# A nanobody interface on phytanoyl-CoA dioxygenase

The nanobody studied here covers a surface of bacterial phytanoyl-CoA dioxygenase formed mostly by loops, with contributions from helices and a strand. No binder was made or assayed: structures and binding effects alike are computational predictions.

Target sequence: MGVCPVAEEHVRFYSENGYVQFKGFFSREEVAALGEALDQAVANKRERIIGQKGPVAENYALVFNQLVNLWTDYSAVKPYSFHPRLAESARRLAECRHVRIYHDHALIKPPGEKSRETNWHQDAPYWPMEPVGALSAWVAVDDVDLSNGCMQFIPGSHKYGRLEPIKLGVDGESIVDRMKQAGQPVGEPVVMDMPAGGVTFHHGCLFHYATPNRSDRPRRAFAIIYIPDYAVFRGGKEAAGAGDEMEAGKPWDHPLHPILAGEP

Starting nanobody: QVQLQESGGGLVQPGGSLRLSCIASGRTSSIGFMGWFRQVPGKERTFVSGIIWRSGFAYYVNSVKGRFTISRDRAKNTVYLQMNSLKPEDTAVYYCAASDSAPRERYWGQGTQVTVSS

Co-folded model of the target and the binder:
Amino acid sequence: MGVCPVAEEHVRFYSENGYVQFKGFFSREEVAALGEALDQAVANKRERIIGQKGPVAENYALVFNQLVNLWTDYSAVKPYSFHPRLAESARRLAECRHVRIYHDHALIKPPGEKSRETNWHQDAPYWPMEPVGALSAWVAVDDVDLSNGCMQFIPGSHKYGRLEPIKLGVDGESIVDRMKQAGQPVGEPVVMDMPAGGVTFHHGCLFHYATPNRSDRPRRAFAIIYIPDYAVFRGGKEAAGAGDEMEAGKPWDHPLHPILAGEP
Amino acid sequence: QVQLQESGGGLVQPGGSLRLSCIASGRTSSIGFMGWFRQVPGKERTFVSGIIWRSGFAYYVNSVKGRFTISRDRAKNTVYLQMNSLKPEDTAVYYCAASDSAPRERYWGQGTQVTVSS
Repeated sequence: MGVCPVAEEHVRFYSENGYVQFKGFFSREEVAALGEALDQAVANKRERIIGQKGPVAENYALVFNQLVNLWTDYSAVKPYSFHPRLAESARRLAECRHVRIYHDHALIKPPGEKSRETNWHQDAPYWPMEPVGALSAWVAVDDVDLSNGCMQFIPGSHKYGRLEPIKLGVDGESIVDRMKQAGQPVGEPVVMDMPAGGVTFHHGCLFHYATPNRSDRPRRAFAIIYIPDYAVFRGGKEAAGAGDEMEAGKPWDHPLHPILAGEP
Repeated sequence: QVQLQESGGGLVQPGGSLRLSCIASGRTSSIGFMGWFRQVPGKERTFVSGIIWRSGFAYYVNSVKGRFTISRDRAKNTVYLQMNSLKPEDTAVYYCAASDSAPRERYWGQGTQVTVSS
């Protein structure tokens, strides 16, 4: 029964700028329950947290910890991964007939002086789909601002399309710097501060960034990536592990990528 | 249902240009996305370019970006692909596609051959 907040003005804004923000999408009570579910998921995966071992994994853990496909293992998370208001919002923003889930993920930015930025990048280079029309909903589980790793976007940067990826966790790697060195115009960033329960949606090719978390607590966010009906599987590896069970050039028709909103 | 008819293919020398057209007819009110795929014999169809019908937002595979331009005319139910600076590797059968409600019911045209050869 949830009412989708996306109106025509938001679709136009999203098309032009590559993002949209809703500061009160969920109540604090709703996201507190999500936070508890995420905390349990992280605790249950403790022995498998790769970012706490090895030099590369150690640097990556200072950027953030990421758990993917939580809905498959955690029934308390699934109502948020499959949330109908989020899915319908994504469908309207993507201007498509239906959306499927690519995957969900928890994004935990560690606190303290060793916390590192999530440098300017795109998500789309990691996604095996064409066209790259997929988008992410990013749910603030905690209040976010510049002190604890809130997101920043470069409006309109999704119009550059899919570019060569950067390596997260490697010092000095920034897609913004790469564009400037190539003589390409890059706009000014905007800050996506918001209270717990706020949500942003951003296009997979949008340049985005998160500051280090200089607070005294981990910053928790939960994200869902949506595939529009017009995107096909490109072949290769994909995070949910279904790549060997799908054919390149075909729709994402697989049990790990169910339709969450719109007509089949 | 939706019927798609491509035209504009042919033989062209490297560096040349072609303009493909695809006219949609039938139950076109359900179309939200139209585009082009291409196929080389023995290979799978691959995405080339597509356009969101309402907004006109265009997508391109990286190998054609800057050389190909997709556009649409909503009044004529037609999508166009302007193909400039053509290369031998662009040689393929080009298929018009329109998205529909079911995965298996993406509508396809019959295809139009594009050959880039000296």

Numbering is sequential along each chain and follows no antibody scheme. Changes are always in the binder, and each variant is built on and compared with the reference, the best design so far.

## CDR2 and the target's loops

The first variant combines I to L at position 52 with Y to K at position 59, and is a far poorer predicted binder. In the reference, I52 rests against target E95 and Y230, while Y59 lies along target P131, V132 and G133 and hydrogen-bonds to target H203. The variant has no reliable pose. Lysine lacks the flat ring that covers this loop, a plausible but unisolated cause.

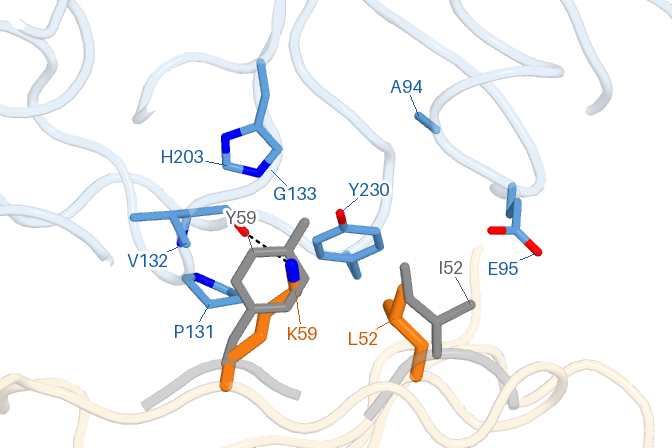
Y to K at position 59 and I to L at position 52 near target E95, P131, H203 and Y230, with old side chains gray, new ones orange and target residues blue. These views use one predicted model apiece and draw its polar contacts as dashes; the description keeps to bonds found in a majority of the models.

With F to I at position 57, Y to M at position 59 and R to E at position 106, the design comes out far behind in the prediction and cannot be placed with confidence. It gives up the ring of F57 against target H158 and the tyrosine hydroxyl at 59. It also reverses the charge of R106, which hydrogen-bonds to the backbone of target Y230.

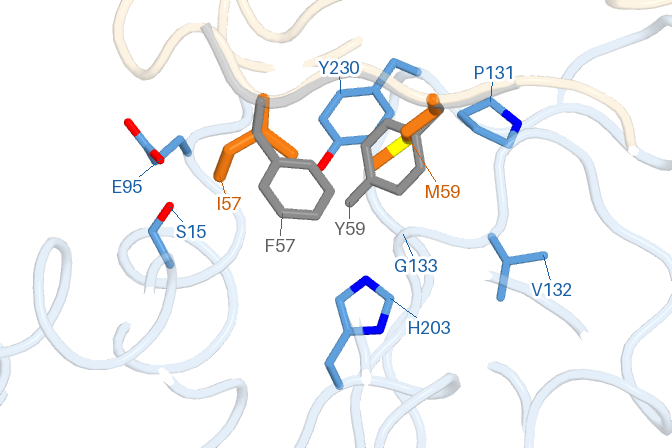
Y to M at position 59 and F to I at position 57, overlaid on the earlier pose near target S15, P131 and H203.

## CDR3 and the surface around target R97

A single change, D to S at position 100, outperforms the reference in silico and is carried forward. Both residues hydrogen-bond to target R97 through their backbone, so the contacts do not explain the gain. A small, neutral side chain may simply suit the loop better.

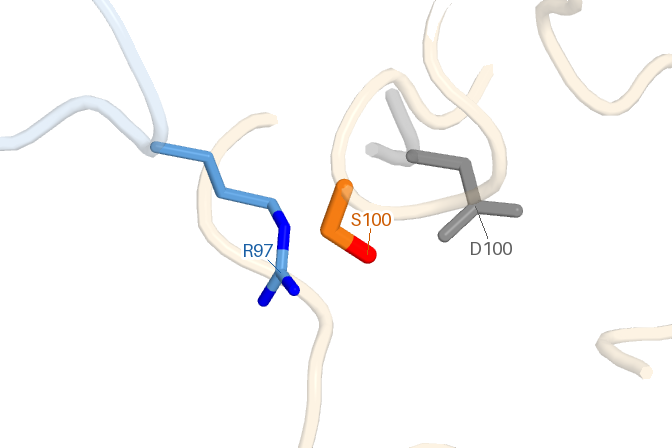
D to S at position 100, beside target R97.

Combining S to Y at position 30, Y to T at position 59 and P to I at position 103 gives a far poorer predicted binder, with no dependable pose. S30 only grazes target R97, and P103 has no stable contact. Suspicion therefore falls on position 59, where threonine is probably too short to cover the loop and reach target H203.

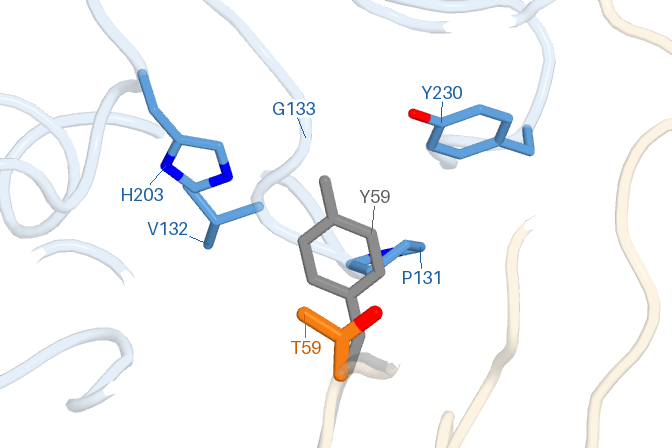
Y to T at position 59, superimposed on the earlier pose with target P131, V132, G133 and H203.

S to R at position 101 comes out behind in the prediction. The serine only brushes target R97 and P264, whereas the arginine lies against R97. Repulsion between the two positive charges likely outweighs the added contact.

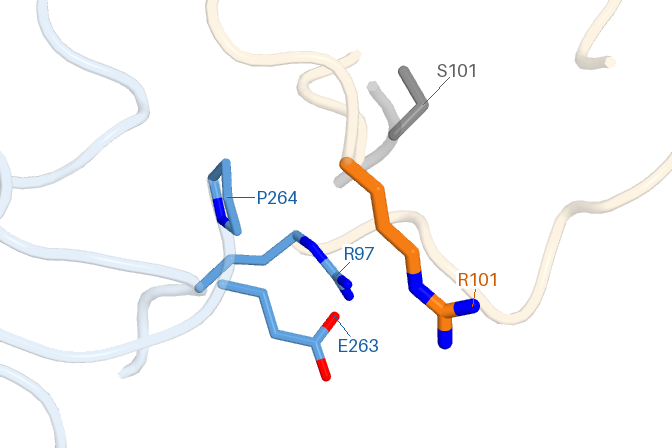
S to R at position 101, with target R97, E263 and P264.

F to M at position 33 in CDR1, together with R to S at position 106, underperforms by a wide margin in silico. F33 sits against target P131 and Y230, and R106 both leans on Y230 and bonds to its backbone. No credible pose remains, perhaps because a flexible methionine and a short serine weaken two holds on the same tyrosine.

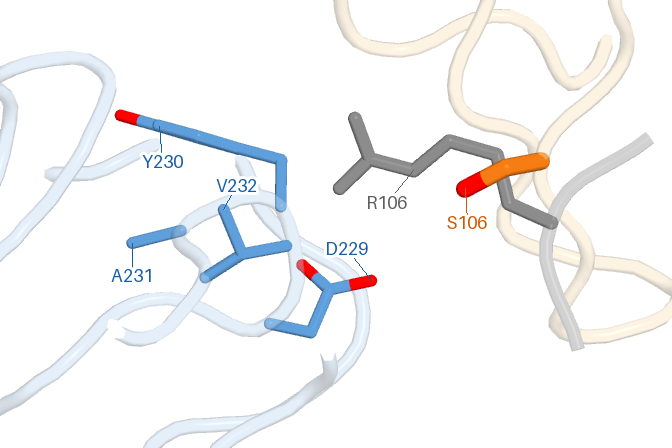
R to S at position 106, near target D229, Y230 and V232.

The variant with S to R at position 30, S to T at position 100 and R to L at position 104 is far inferior by the score, and its placement is uncertain. Leucine cannot keep the salt bridge from R104 to target D253, and position 30 brings a positive charge toward target R97. Threonine adds branching where S100 makes its backbone bond to R97. These effects cannot be separated.

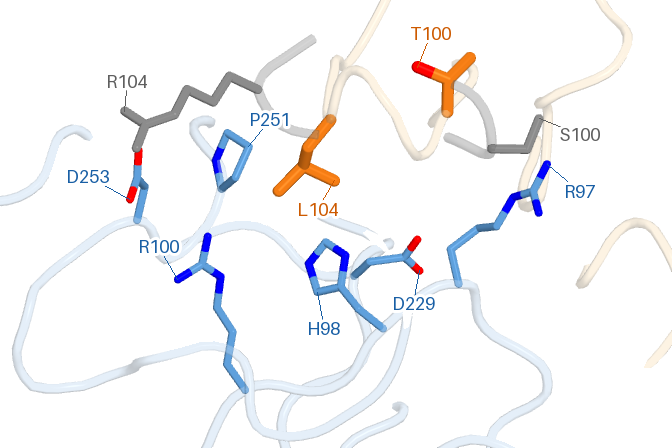
R to L at position 104 and S to T at position 100, near target R97 and D253.

S to N at position 99, S to L at position 101 and P to S at position 103 together come out far ahead in the prediction, and all are carried forward. Where the serines made only glancing contacts, N99 now rests on target Y230, and L101 lies against target C96 with a backbone hydrogen bond to target R97. S103 just reaches R97, binder A102 gains a backbone bond to it, and binder F57 adds contact with target K159.

Closer packing of CDR3 apparently outweighs the loss of the R104 salt bridge and a new approach between like charges, binder E44 and target E247. No one change can take the credit.

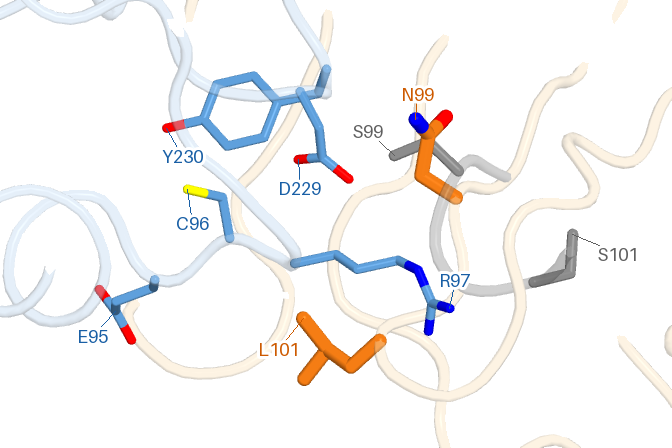
S to L at position 101 and S to N at position 99 near target C96, R97 and Y230, with the old binder laid onto the new pose.

## Contacts around target Y230 and H158

F to Y at position 33, F to L at position 57 and S to L at position 103 leave the design about level in the prediction, so the reference stands. Y33 keeps its contacts with target P131 and Y230, L57 holds target H158 but loses K159, and L103 still only skims target R97. Binder N62 loses its bond to the backbone of target R162. These side chains seem tolerated, although gains and losses could cancel.

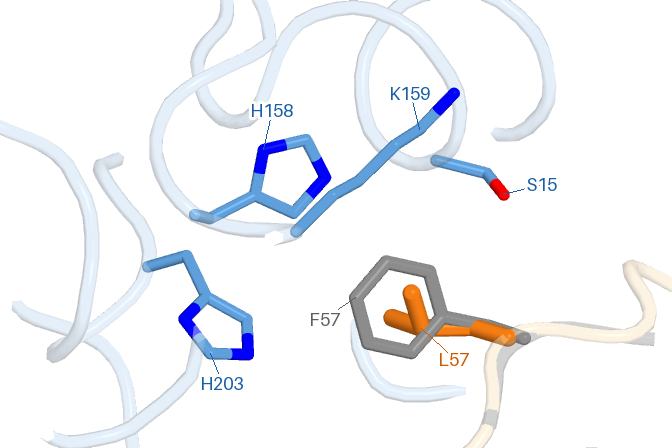
F to L at position 57, near target H158 and K159.

A far poorer predicted binder results from Y to R at position 59, S to I at position 100 and R to K at position 104, and no trustworthy pose emerges. In this reference, S100 and R104 meet the target only lightly. Replacing the ring on the target's P131 loop with a flexible, charged chain is the likeliest cause.

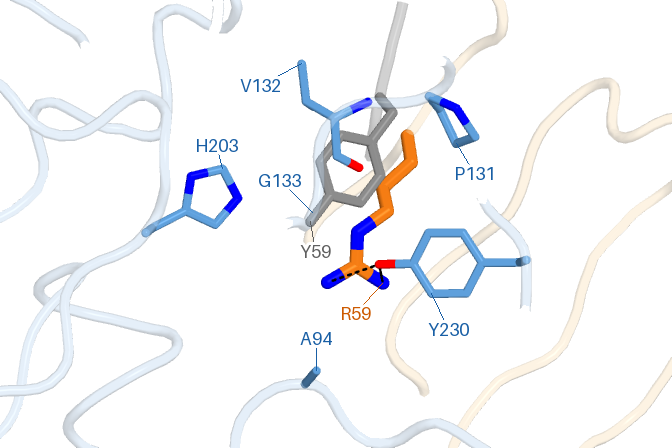
Y to R at position 59, with target P131, V132, G133 and H203.

F to Y at position 57, S to D at position 103 and R to E at position 104 markedly underperform in silico. Y57 stays on target H158 and bonds to its backbone, though it no longer packs against target K159. D103 gains a backbone bond to target R97, E104 grazes R97, and binder R106 bonds to the backbone of target D229. The contacts do not account for so large a loss; the more negative CDR3 may contribute.

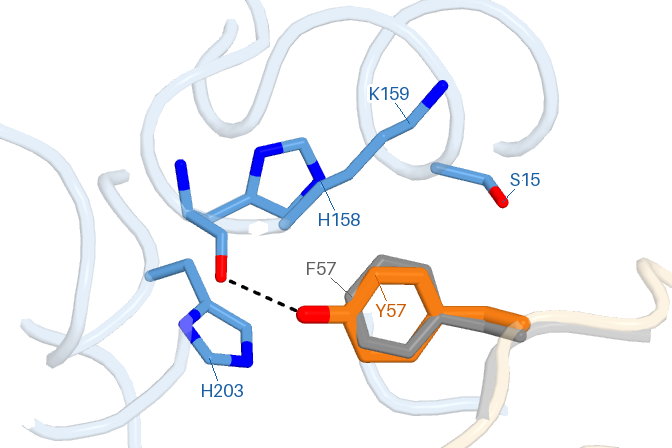
F to Y at position 57, beside target H158 and K159.

With I to Y at position 52, N to Q at position 99 and S to D at position 103, the variant is far inferior by the score and has no convincing placement. I52 and N99 both rest on target Y230, so enlarging them may crowd it. The aspartate again adds negative charge to CDR3.

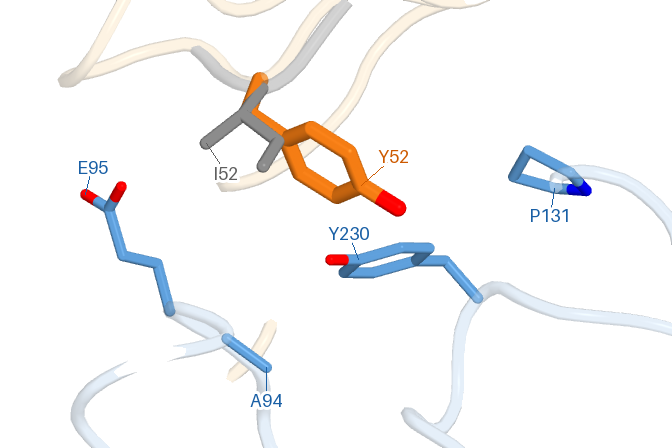
I to Y at position 52, overlaid on the earlier pose near target E95 and Y230.

F to L at position 33, F to W at position 57 and S to Q at position 103 come out far behind in the prediction, without a reliable pose. Leucine removes the ring facing target P131 and Y230, and tryptophan may be too bulky beside target H158 and K159. The serine at 103 had little contact to lose.

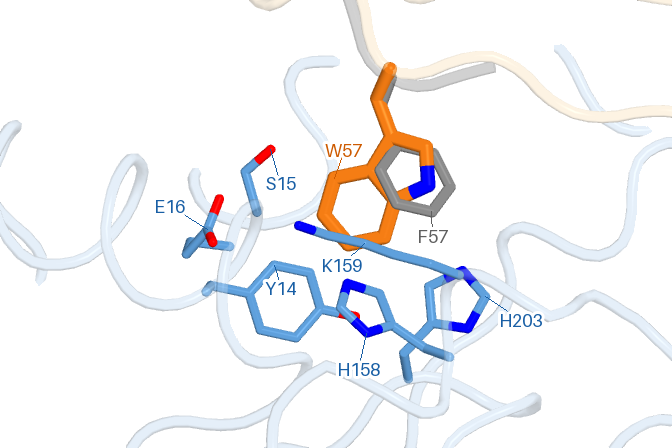
F to W at position 57, laid onto the earlier pose with target S15, H158 and K159.

I to F at position 52, R to N at position 54 and F to Y at position 57 make a much poorer predicted binder, whose position on the target is unresolved. Asparagine cannot preserve the salt bridge from R54 to target E8. A ring at 52 may crowd target E95 and Y230, and the extra hydroxyl at 57 may fit poorly near target H158.

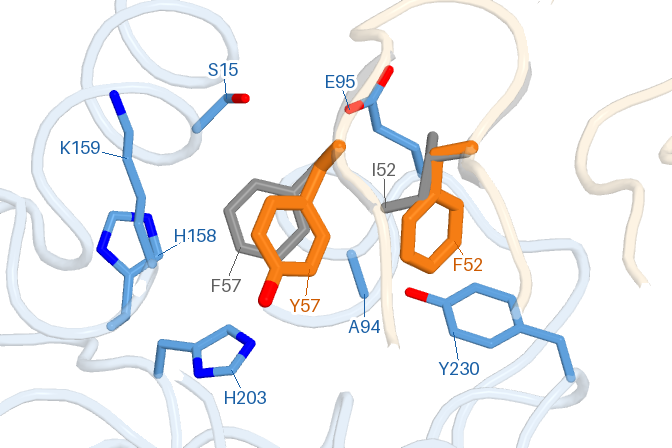
F to Y at position 57 and I to F at position 52, superimposed on the earlier pose near target E95, H158 and Y230.

I to L at position 52 with N to R at position 99 outperforms the reference in silico, and both changes are kept. L52 retains the contacts with target E95 and Y230, which suggests that lysine at 59 caused the first variant's loss. R99 trades packing on Y230 for a salt bridge to target D229, which may offset its closeness to the positive target R97. New hydrogen bonds involving backbone atoms join binder S55, S103 and R106 to target E95, R97 and D229, respectively, while binder F57 loses target K159.

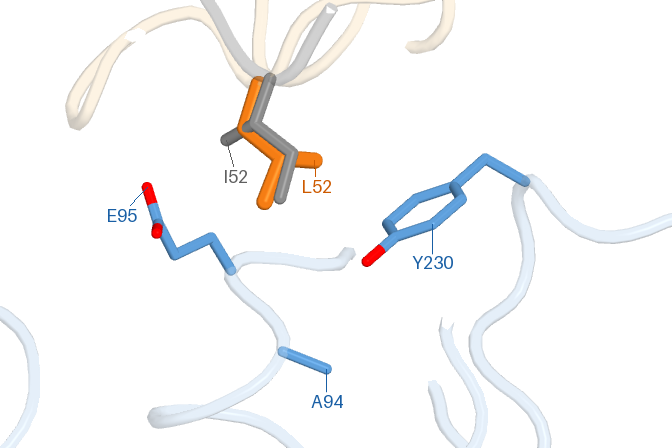
I to L at position 52, with target A94, E95 and Y230.

## What the target wants from a binder

This last variant is the best overall and a far better predicted binder than the start, with a confidently modelled interface. It differs from the start at L52, R99, S100, L101 and S103.

Final nanobody: QVQLQESGGGLVQPGGSLRLSCIASGRTSSIGFMGWFRQVPGKERTFVSGILWRSGFAYYVNSVKGRFTISRDRAKNTVYLQMNSLKPEDTAVYYCAARSLASRERYWGQGTQVTVSS

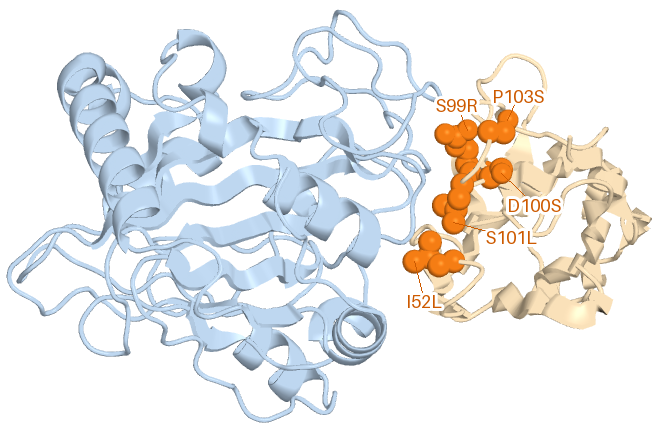
The final complex, with the target pale blue, the binder pale orange and side chains that differ from the start as orange spheres.

The predictions favor tyrosine at binder position 59, covering target P131 to G133 and bonding to H203; every replacement loses the pose, though none is tried alone. Around target Y230 they favor F or Y at 33 and I or L at 52, with F or L at 57 against target H158. The best model also retains binder R54 against target E8, and framework contacts from F47, N62 and K65.

In CDR3, the favored design has arginine at 99 and 106 toward target D229, serine at 100, and leucine at 101 against target C96, with backbone bonds from 101 and 103 to target R97. Arginine at 101 is disfavored on its own. On weaker evidence from combined changes, the predictions also advise against rings at 52, loss of the ring at 33, Y or W at 57, and acidic residues in CDR3.